# Minibinder design against MgrA

The target was the HTH-type transcriptional regulator MgrA from Enterobacterales.

Target sequence: MSNSTGIPPSKLHLGLLIHLSNQFKDQLITQYFSPMGITGAQFKVLISIFKGFNSPVEVSKNLVMDTGAMSRMLERMVKRDLIVRNVNPEDKRQVILALTEKGQELCEAFQNDALASIIGTLTERLTPEESKQLNELLIKMLPDEITERHL

Starting binder sequence: SPQRALMRRLLRAVRRAGGSSADIRRMRRLAKRVDDNPDSDEADDAIAQAFEALDYVRFFGGSPA

Here is the predicted structure of the unmutated complex.
Amino acid sequence: MSNSTGIPPSKLHLGLLIHLSNQFKDQLITQYFSPMGITGAQFKVLISIFKGFNSPVEVSKNLVMDTGAMSRMLERMVKRDLIVRNVNPEDKRQVILALTEKGQELCEAFQNDALASIIGTLTERLTPEESKQLNELLIKMLPDEITERHL
Amino acid sequence: SPQRALMRRLLRAVRRAGGSSADIRRMRRLAKRVDDNPDSDEADDAIAQAFEALDYVRFFGGSPA
């Protein structure tokens, strides 16, 4: 498999680099939450709800997991007082997820305290100029509808 | 338990997707965590890691030895 210039593709192509970078980020997050008894999977659910994704289907998109497996995990998170499940008043067949006070506090602590530290570790091999440029290039690479959803 | 059954399906899927011996060893360690305490937060986390491992193998092929 070669490109139009005859140069073989790099073993560390952009797709793999994005995957490895996300893996590294997830490891740092897991290290932060482990002493608090929160698993990485549980944090991904919490942060999704915190950002406004309040249905099991939407939350499951941040985990490569089917909705049945997700439902069982959510039930345990309810038992641990991290989230609550409510019936949608406009459609009784739908479930709405919300954070408990405990879940809310965990997400706020992450946003206020941990995120900057994790980003600092993630980018520690870069100069400040390189880190800024990387951020700008990643924003440019992503479609507007993805980035605008998180503003 | 449903967690044990799901974990067994994920192990088979990694094998069918061409998982390396390293991938299979990782999946066995995750399966043991589920078997030891199947109705637990650790089992949930192990299952989530197993889904990520399967996704990796499907996209990139087996992990280096």

All structures and outcomes here are a model's predictions about the interface, and none was measured in a lab.

## Phe51Trp

The calculation was indifferent to Phe51Trp. In binder helix 3, Phe51 lay against target Val64 and Met65. The larger tryptophan kept that hydrophobic contact and reached target Asp66, while binder Asp39 gained a backbone hydrogen bond to target Arg76. Neither addition paid off, and the starting design remained the parent sequence.

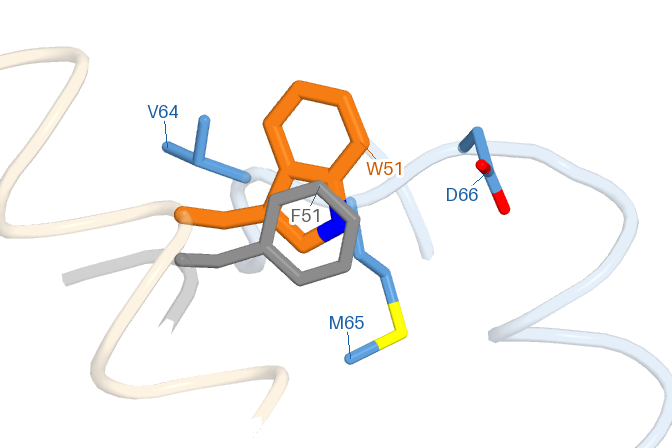
Phe51Trp beside target Val64, Met65 and Asp66, with the old side chain in gray, the new one in orange and target residues in blue. Here and below, any dashes link polar atoms that lie close in one sampled model; only those that persist from model to model count as bonds in the text.

## Asp41Tyr

Asp41Tyr was predicted to destabilize the complex and was dropped. Asp41, in helix 3, had hydrogen-bonded to target Gln42 and formed a salt bridge with target Arg80. The variant could not be placed reliably, plausibly because a bulky, neutral ring cannot replace that compact charge pair.

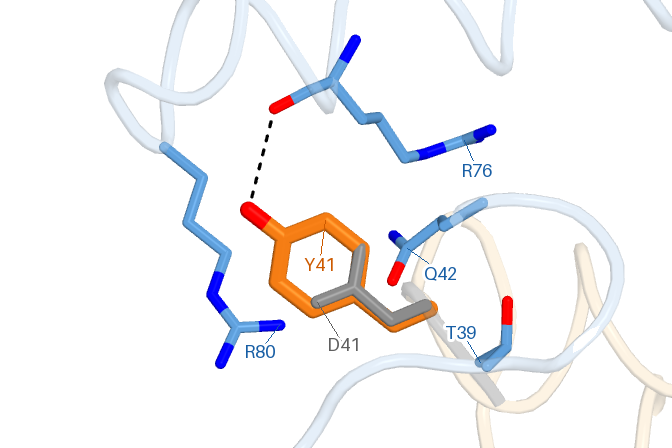
Asp41Tyr with target Thr39, Gln42, Arg76 and Arg80.

## Ser21Ala

Ser21Ala left the prediction essentially unchanged and was not kept. Neither side chain at this helix 2 position made lasting contact with MgrA, so the hydroxyl had no evident role in the interface.

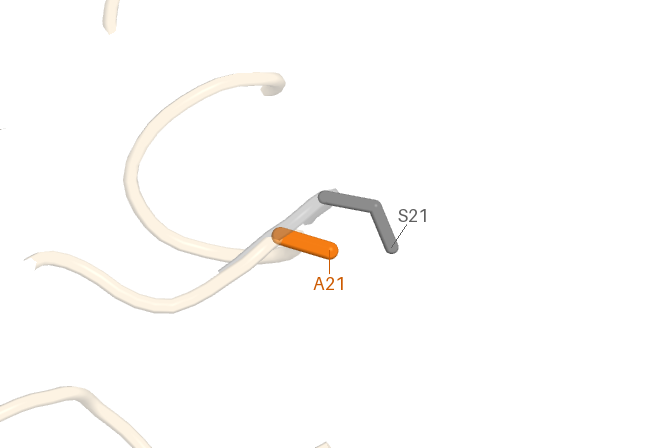
Ser21Ala, with no target residue near enough to show.

## Leu6Val/Ser40Gly

Leu6Val/Ser40Gly was neither favored nor disfavored, and the parent sequence stood. Leu6 in helix 1 grazed target Ala69 and Arg72, whereas the shorter valine reached only Arg72. Loop position 40 brushed target Arg76 as either serine or glycine. Binder Asp39 again gained its backbone hydrogen bond to that arginine.

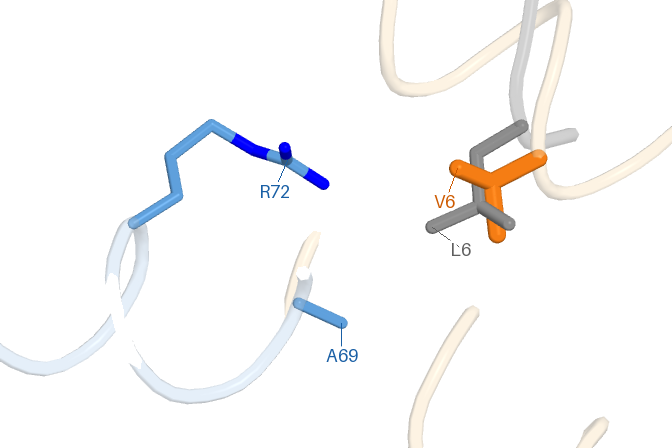
Leu6Val with target Ala69 and Arg72.

## Asn37His

The calculation favored Asn37His, which entered the parent sequence. Neither residue at this loop position engaged the target steadily. The backbone hydrogen bond from binder Asp39 to target Arg76 appeared, but it had also appeared in neutral variants, so the contacts did not explain the gain.

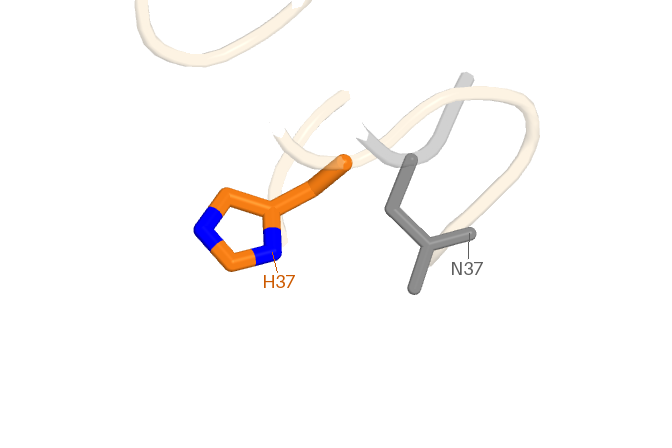
Asn37His, with no target residue within drawing range.

## Tyr56Phe

Tyr56Phe made no real difference to predicted stability and was set aside. Both rings rested on target Leu16 and His19 from helix 3, suggesting that the ring supplied the contact and the hydroxyl was dispensable.

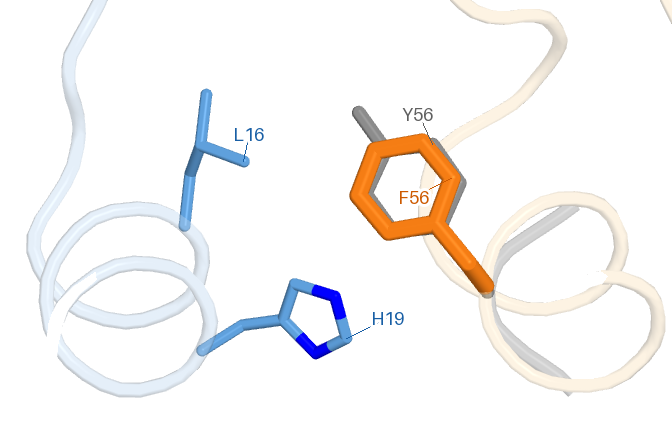
Tyr56Phe against target Leu16 and His19.

## Gln3Asn

Gln3Asn was predicted to stabilize the complex and was carried forward. In helix 1, glutamine had only leaned on target Arg72, whereas asparagine hydrogen-bonded to it. The shorter amide may have met the guanidinium group at a better angle. The gain came even though binder Asp39 lost its backbone bond to target Arg76 and binder Asp41 lost its packing against target Gln42.

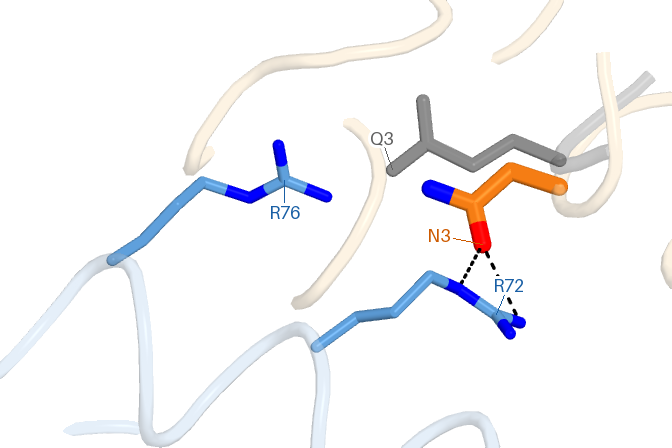
Gln3Asn with target Arg72 and Arg76.

## Pro38Gly

Pro38Gly was disfavored by the calculation and discarded. Neither residue at this loop position held on to the target, but binder Ile47 lost contact with target Met65, and binder Glu52 moved away from the like-charged target Asp26. Trading rigid proline for flexible glycine may have loosened the loop that positions helix 3.

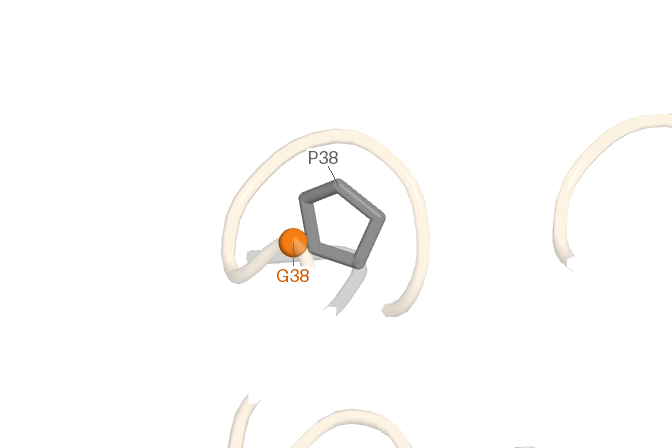
Pro38Gly, with no target residue close enough to draw.

## Leu6Ile/Glu52Phe

Leu6Ile/Glu52Phe was predicted to destabilize the complex severely and was rejected. Glu52 in helix 3 had formed a salt bridge with target Lys44, despite lying near target Asp26. Phenylalanine instead settled against target His19 and Gln23. Position 6 gave up a faint contact with target Asp66, and binder Ile47 separated from target Met65. The missing salt bridge was a plausible cause, but the mutations were not tested separately.

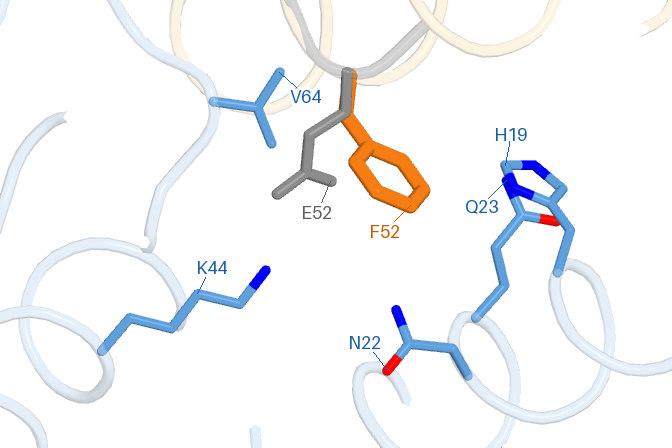
Glu52Phe among target His19, Asn22, Gln23, Lys44 and Val64.

## Asp39Glu

Asp39Glu was favored by the calculation and joined the parent sequence. By this stage, loop residue Asp39 only skimmed target Arg76. Glutamate formed a salt bridge with it, probably because the extra methylene carried the charge far enough. Binder Asp41 also regained its packing against target Gln42.

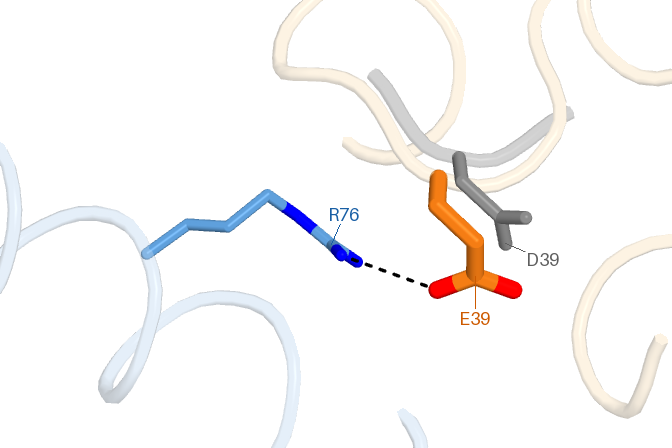
Asp39Glu beside target Arg76.

## Glu39Asp/Phe51Arg

The calculation strongly disfavored Glu39Asp/Phe51Arg, so neither mutation was kept. The variant shortened the acid that paired with target Arg76 and put a charge where Phe51 had covered target Val64, Met65 and Asp66. Arginine may have suited that largely hydrophobic patch poorly, but no dependable binding geometry emerged, and either mutation could have contributed.

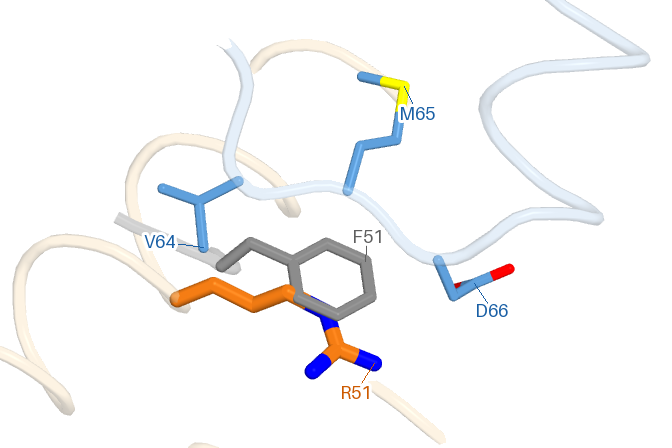
Phe51Arg with target Val64, Met65 and Asp66.

## Asp44Pro/Phe60Ile

A large predicted destabilization ruled out Asp44Pro/Phe60Ile. In helix 3, Asp44 had contacted target Met73 and paired with target Arg76, while Phe60 lay against target His13, Gly15, Leu16 and His19. The variant's placement was uncertain. Proline removes the charge and can distort a helix, and isoleucine lacks a broad aromatic face, so both were possible causes.

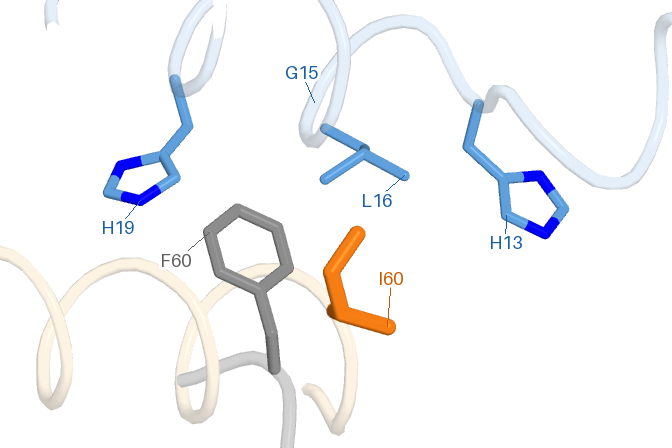
Phe60Ile with target His13, Gly15, Leu16 and His19.

## Ser40Tyr

Ser40Tyr was heavily disfavored and was not retained. Serine had sat in the loop at the edge of target Arg76, and with tyrosine the model found no convincing arrangement. Since glycine had been tolerated here alongside Leu6Val, the ring may simply have been too large.

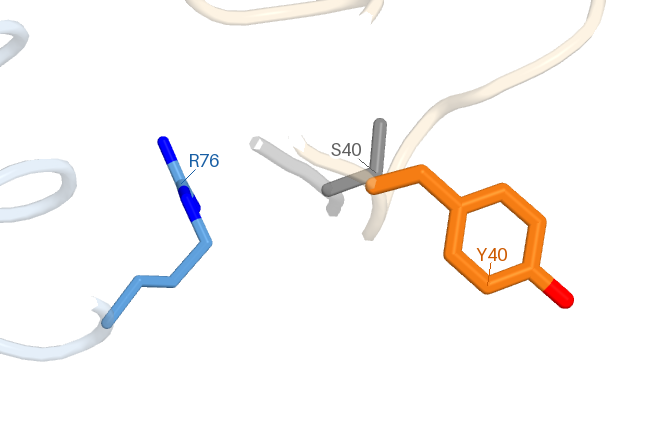
Ser40Tyr near target Arg76.

## Glu39Phe/Ala48Thr

Glu39Phe/Ala48Thr was predicted to destabilize the complex sharply, leaving the parent sequence in place. Phenylalanine could not keep the salt bridge to target Arg76. Threonine added a branched, polar group in helix 3, where Ala48 had lightly contacted target Ala41 and Met65. No trustworthy structure resulted, and the two effects could not be separated.

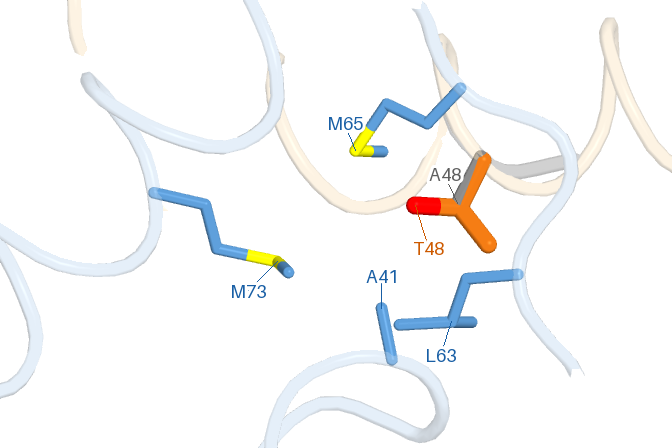
Ala48Thr with target Ala41, Leu63, Met65 and Met73.

## Phe51Gly/Tyr56Phe

The calculation favored Phe51Gly/Tyr56Phe, and both mutations were adopted. Glycine gave up the ring's contacts with target Val64, Met65 and Asp66, keeping only a trace of the first. Phe56 reached target Leu16 as well as His19, whereas tyrosine in the parent sequence contacted just His19. Binder Leu6 now pressed against target Asp66, and binder Glu52 against target Val64.

Tyr56Phe alone had been neutral in an earlier background, which pointed toward Phe51Gly without isolating it. Removing the side chain may have let the binder settle differently against this target loop.

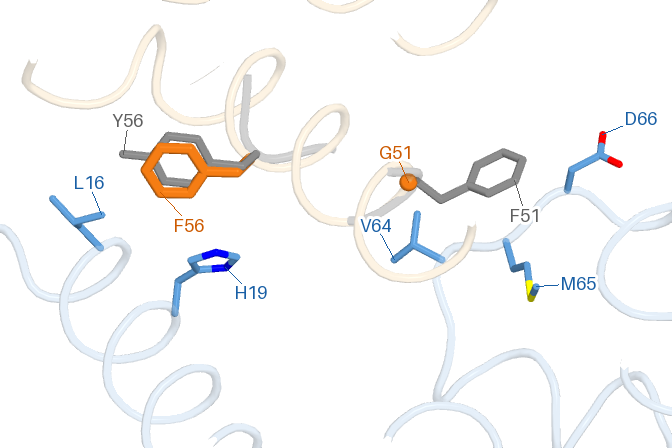
Phe51Gly/Tyr56Phe with target Leu16, His19, Val64, Met65 and Asp66.

## Glu39Asp

On its own, Glu39Asp was predicted to destabilize the complex, so glutamate stayed. The salt bridge to target Arg76 faded to a marginal contact, and binder Asp41 lost its packing against target Gln42. This mirrored Asp39Glu and supported the inference that reach mattered here.

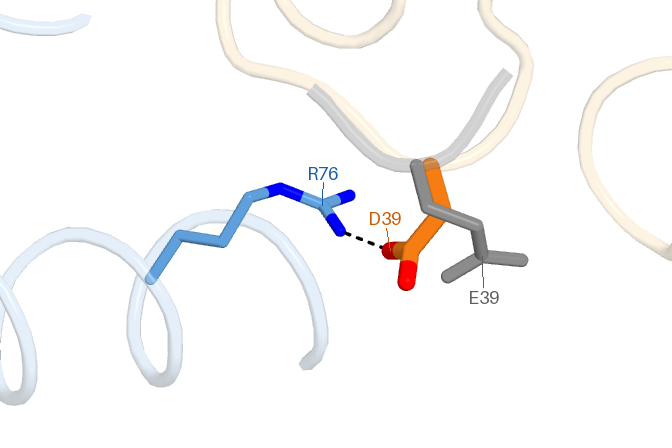
Glu39Asp beside target Arg76.

## Asp55Gln

The prediction hardly moved for Asp55Gln, which was not adopted. Both side chains lay against target Val64 from helix 3. Valine offers no charged partner, which may explain why losing the acid mattered little.

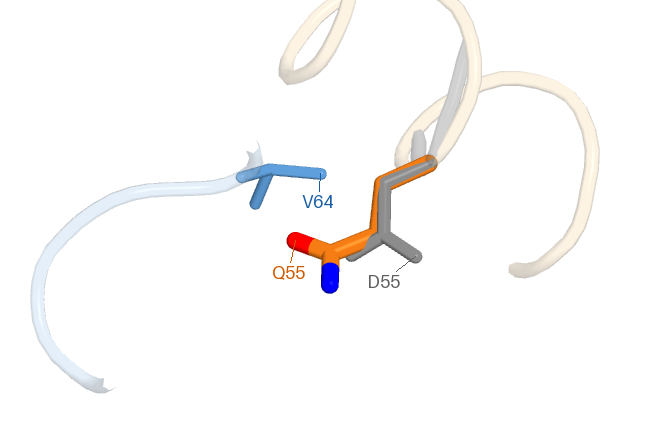
Asp55Gln against target Val64.

## Gly51Ala

Gly51Ala was disfavored by the calculation, and glycine was retained. The added methyl group made firmer contact with target Val64, yet that did not help. Perhaps any side chain here prevented the fit that glycine allowed, while large rings recovered part of the cost through their own contacts.

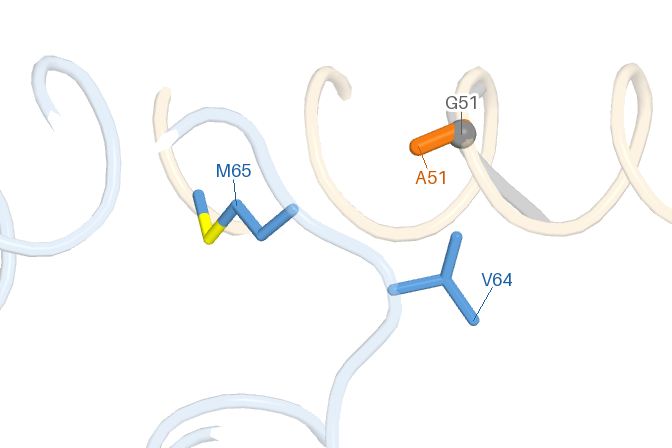
Gly51Ala with target Val64 and Met65.

## Phe59Thr/Ala65Asp

Phe59Thr/Ala65Asp was predicted to stabilize the complex and was accepted. Neither position 59 in helix 3 nor position 65 at the binder's C-terminus contacted the target consistently, before or after. Both became more polar, but the contacts offered no explanation, and neither mutation could be credited alone.

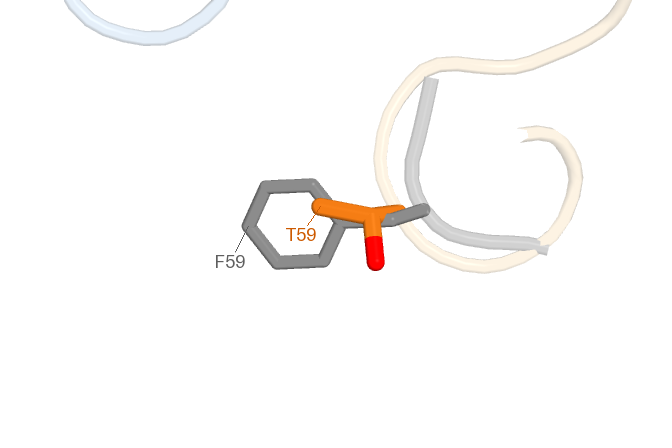
Phe59Thr, with no target residue near enough to draw.

## The resulting design

The best design carried Gln3Asn/Asn37His/Asp39Glu/Phe51Gly/Tyr56Phe/Phe59Thr/Ala65Asp. The calculation strongly favored it over the starting binder and modelled its interface with confidence.

Final binder sequence: SPNRALMRRLLRAVRRAGGSSADIRRMRRLAKRVDDHPESDEADDAIAQAGEALDFVRTFGGSPD

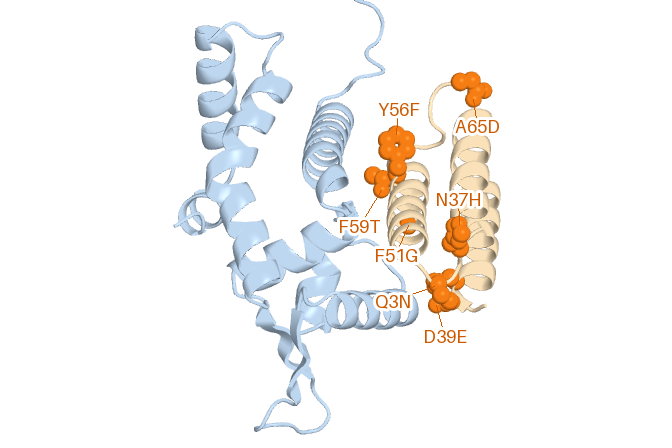
The whole final complex, with the target in pale blue, the binder in pale orange and side chains that differ from the start as orange spheres.

## What MgrA wants from a binder

The predictions favored acids facing the target's basic residues. Binder Glu39 and Asp44 paired with target Arg76, binder Asp41 with target Arg80, and binder Glu52 with target Lys44. Position 39 did better with glutamate's length than with aspartate. At target Arg72, a hydrogen-bonding asparagine at binder position 3 was preferred to glutamine.

The modelled nonpolar contacts came largely from helix 3. Binder Phe56 and Phe60 covered target Leu16 and His19, while binder Ile47 and Ala48 met target Met65. Glycine was the preferred residue at binder position 51, beside target Val64, so more contact was not always better.

The predictions argued against tyrosine at binder positions 40 and 41, glycine in place of binder Pro38, and alanine in place of binder Gly51. Every variant that removed an acid from a salt bridge was disfavored, although most carried a second mutation. Binder His37 and the Thr59/Asp65 pair were also favored, for reasons the contacts did not reveal.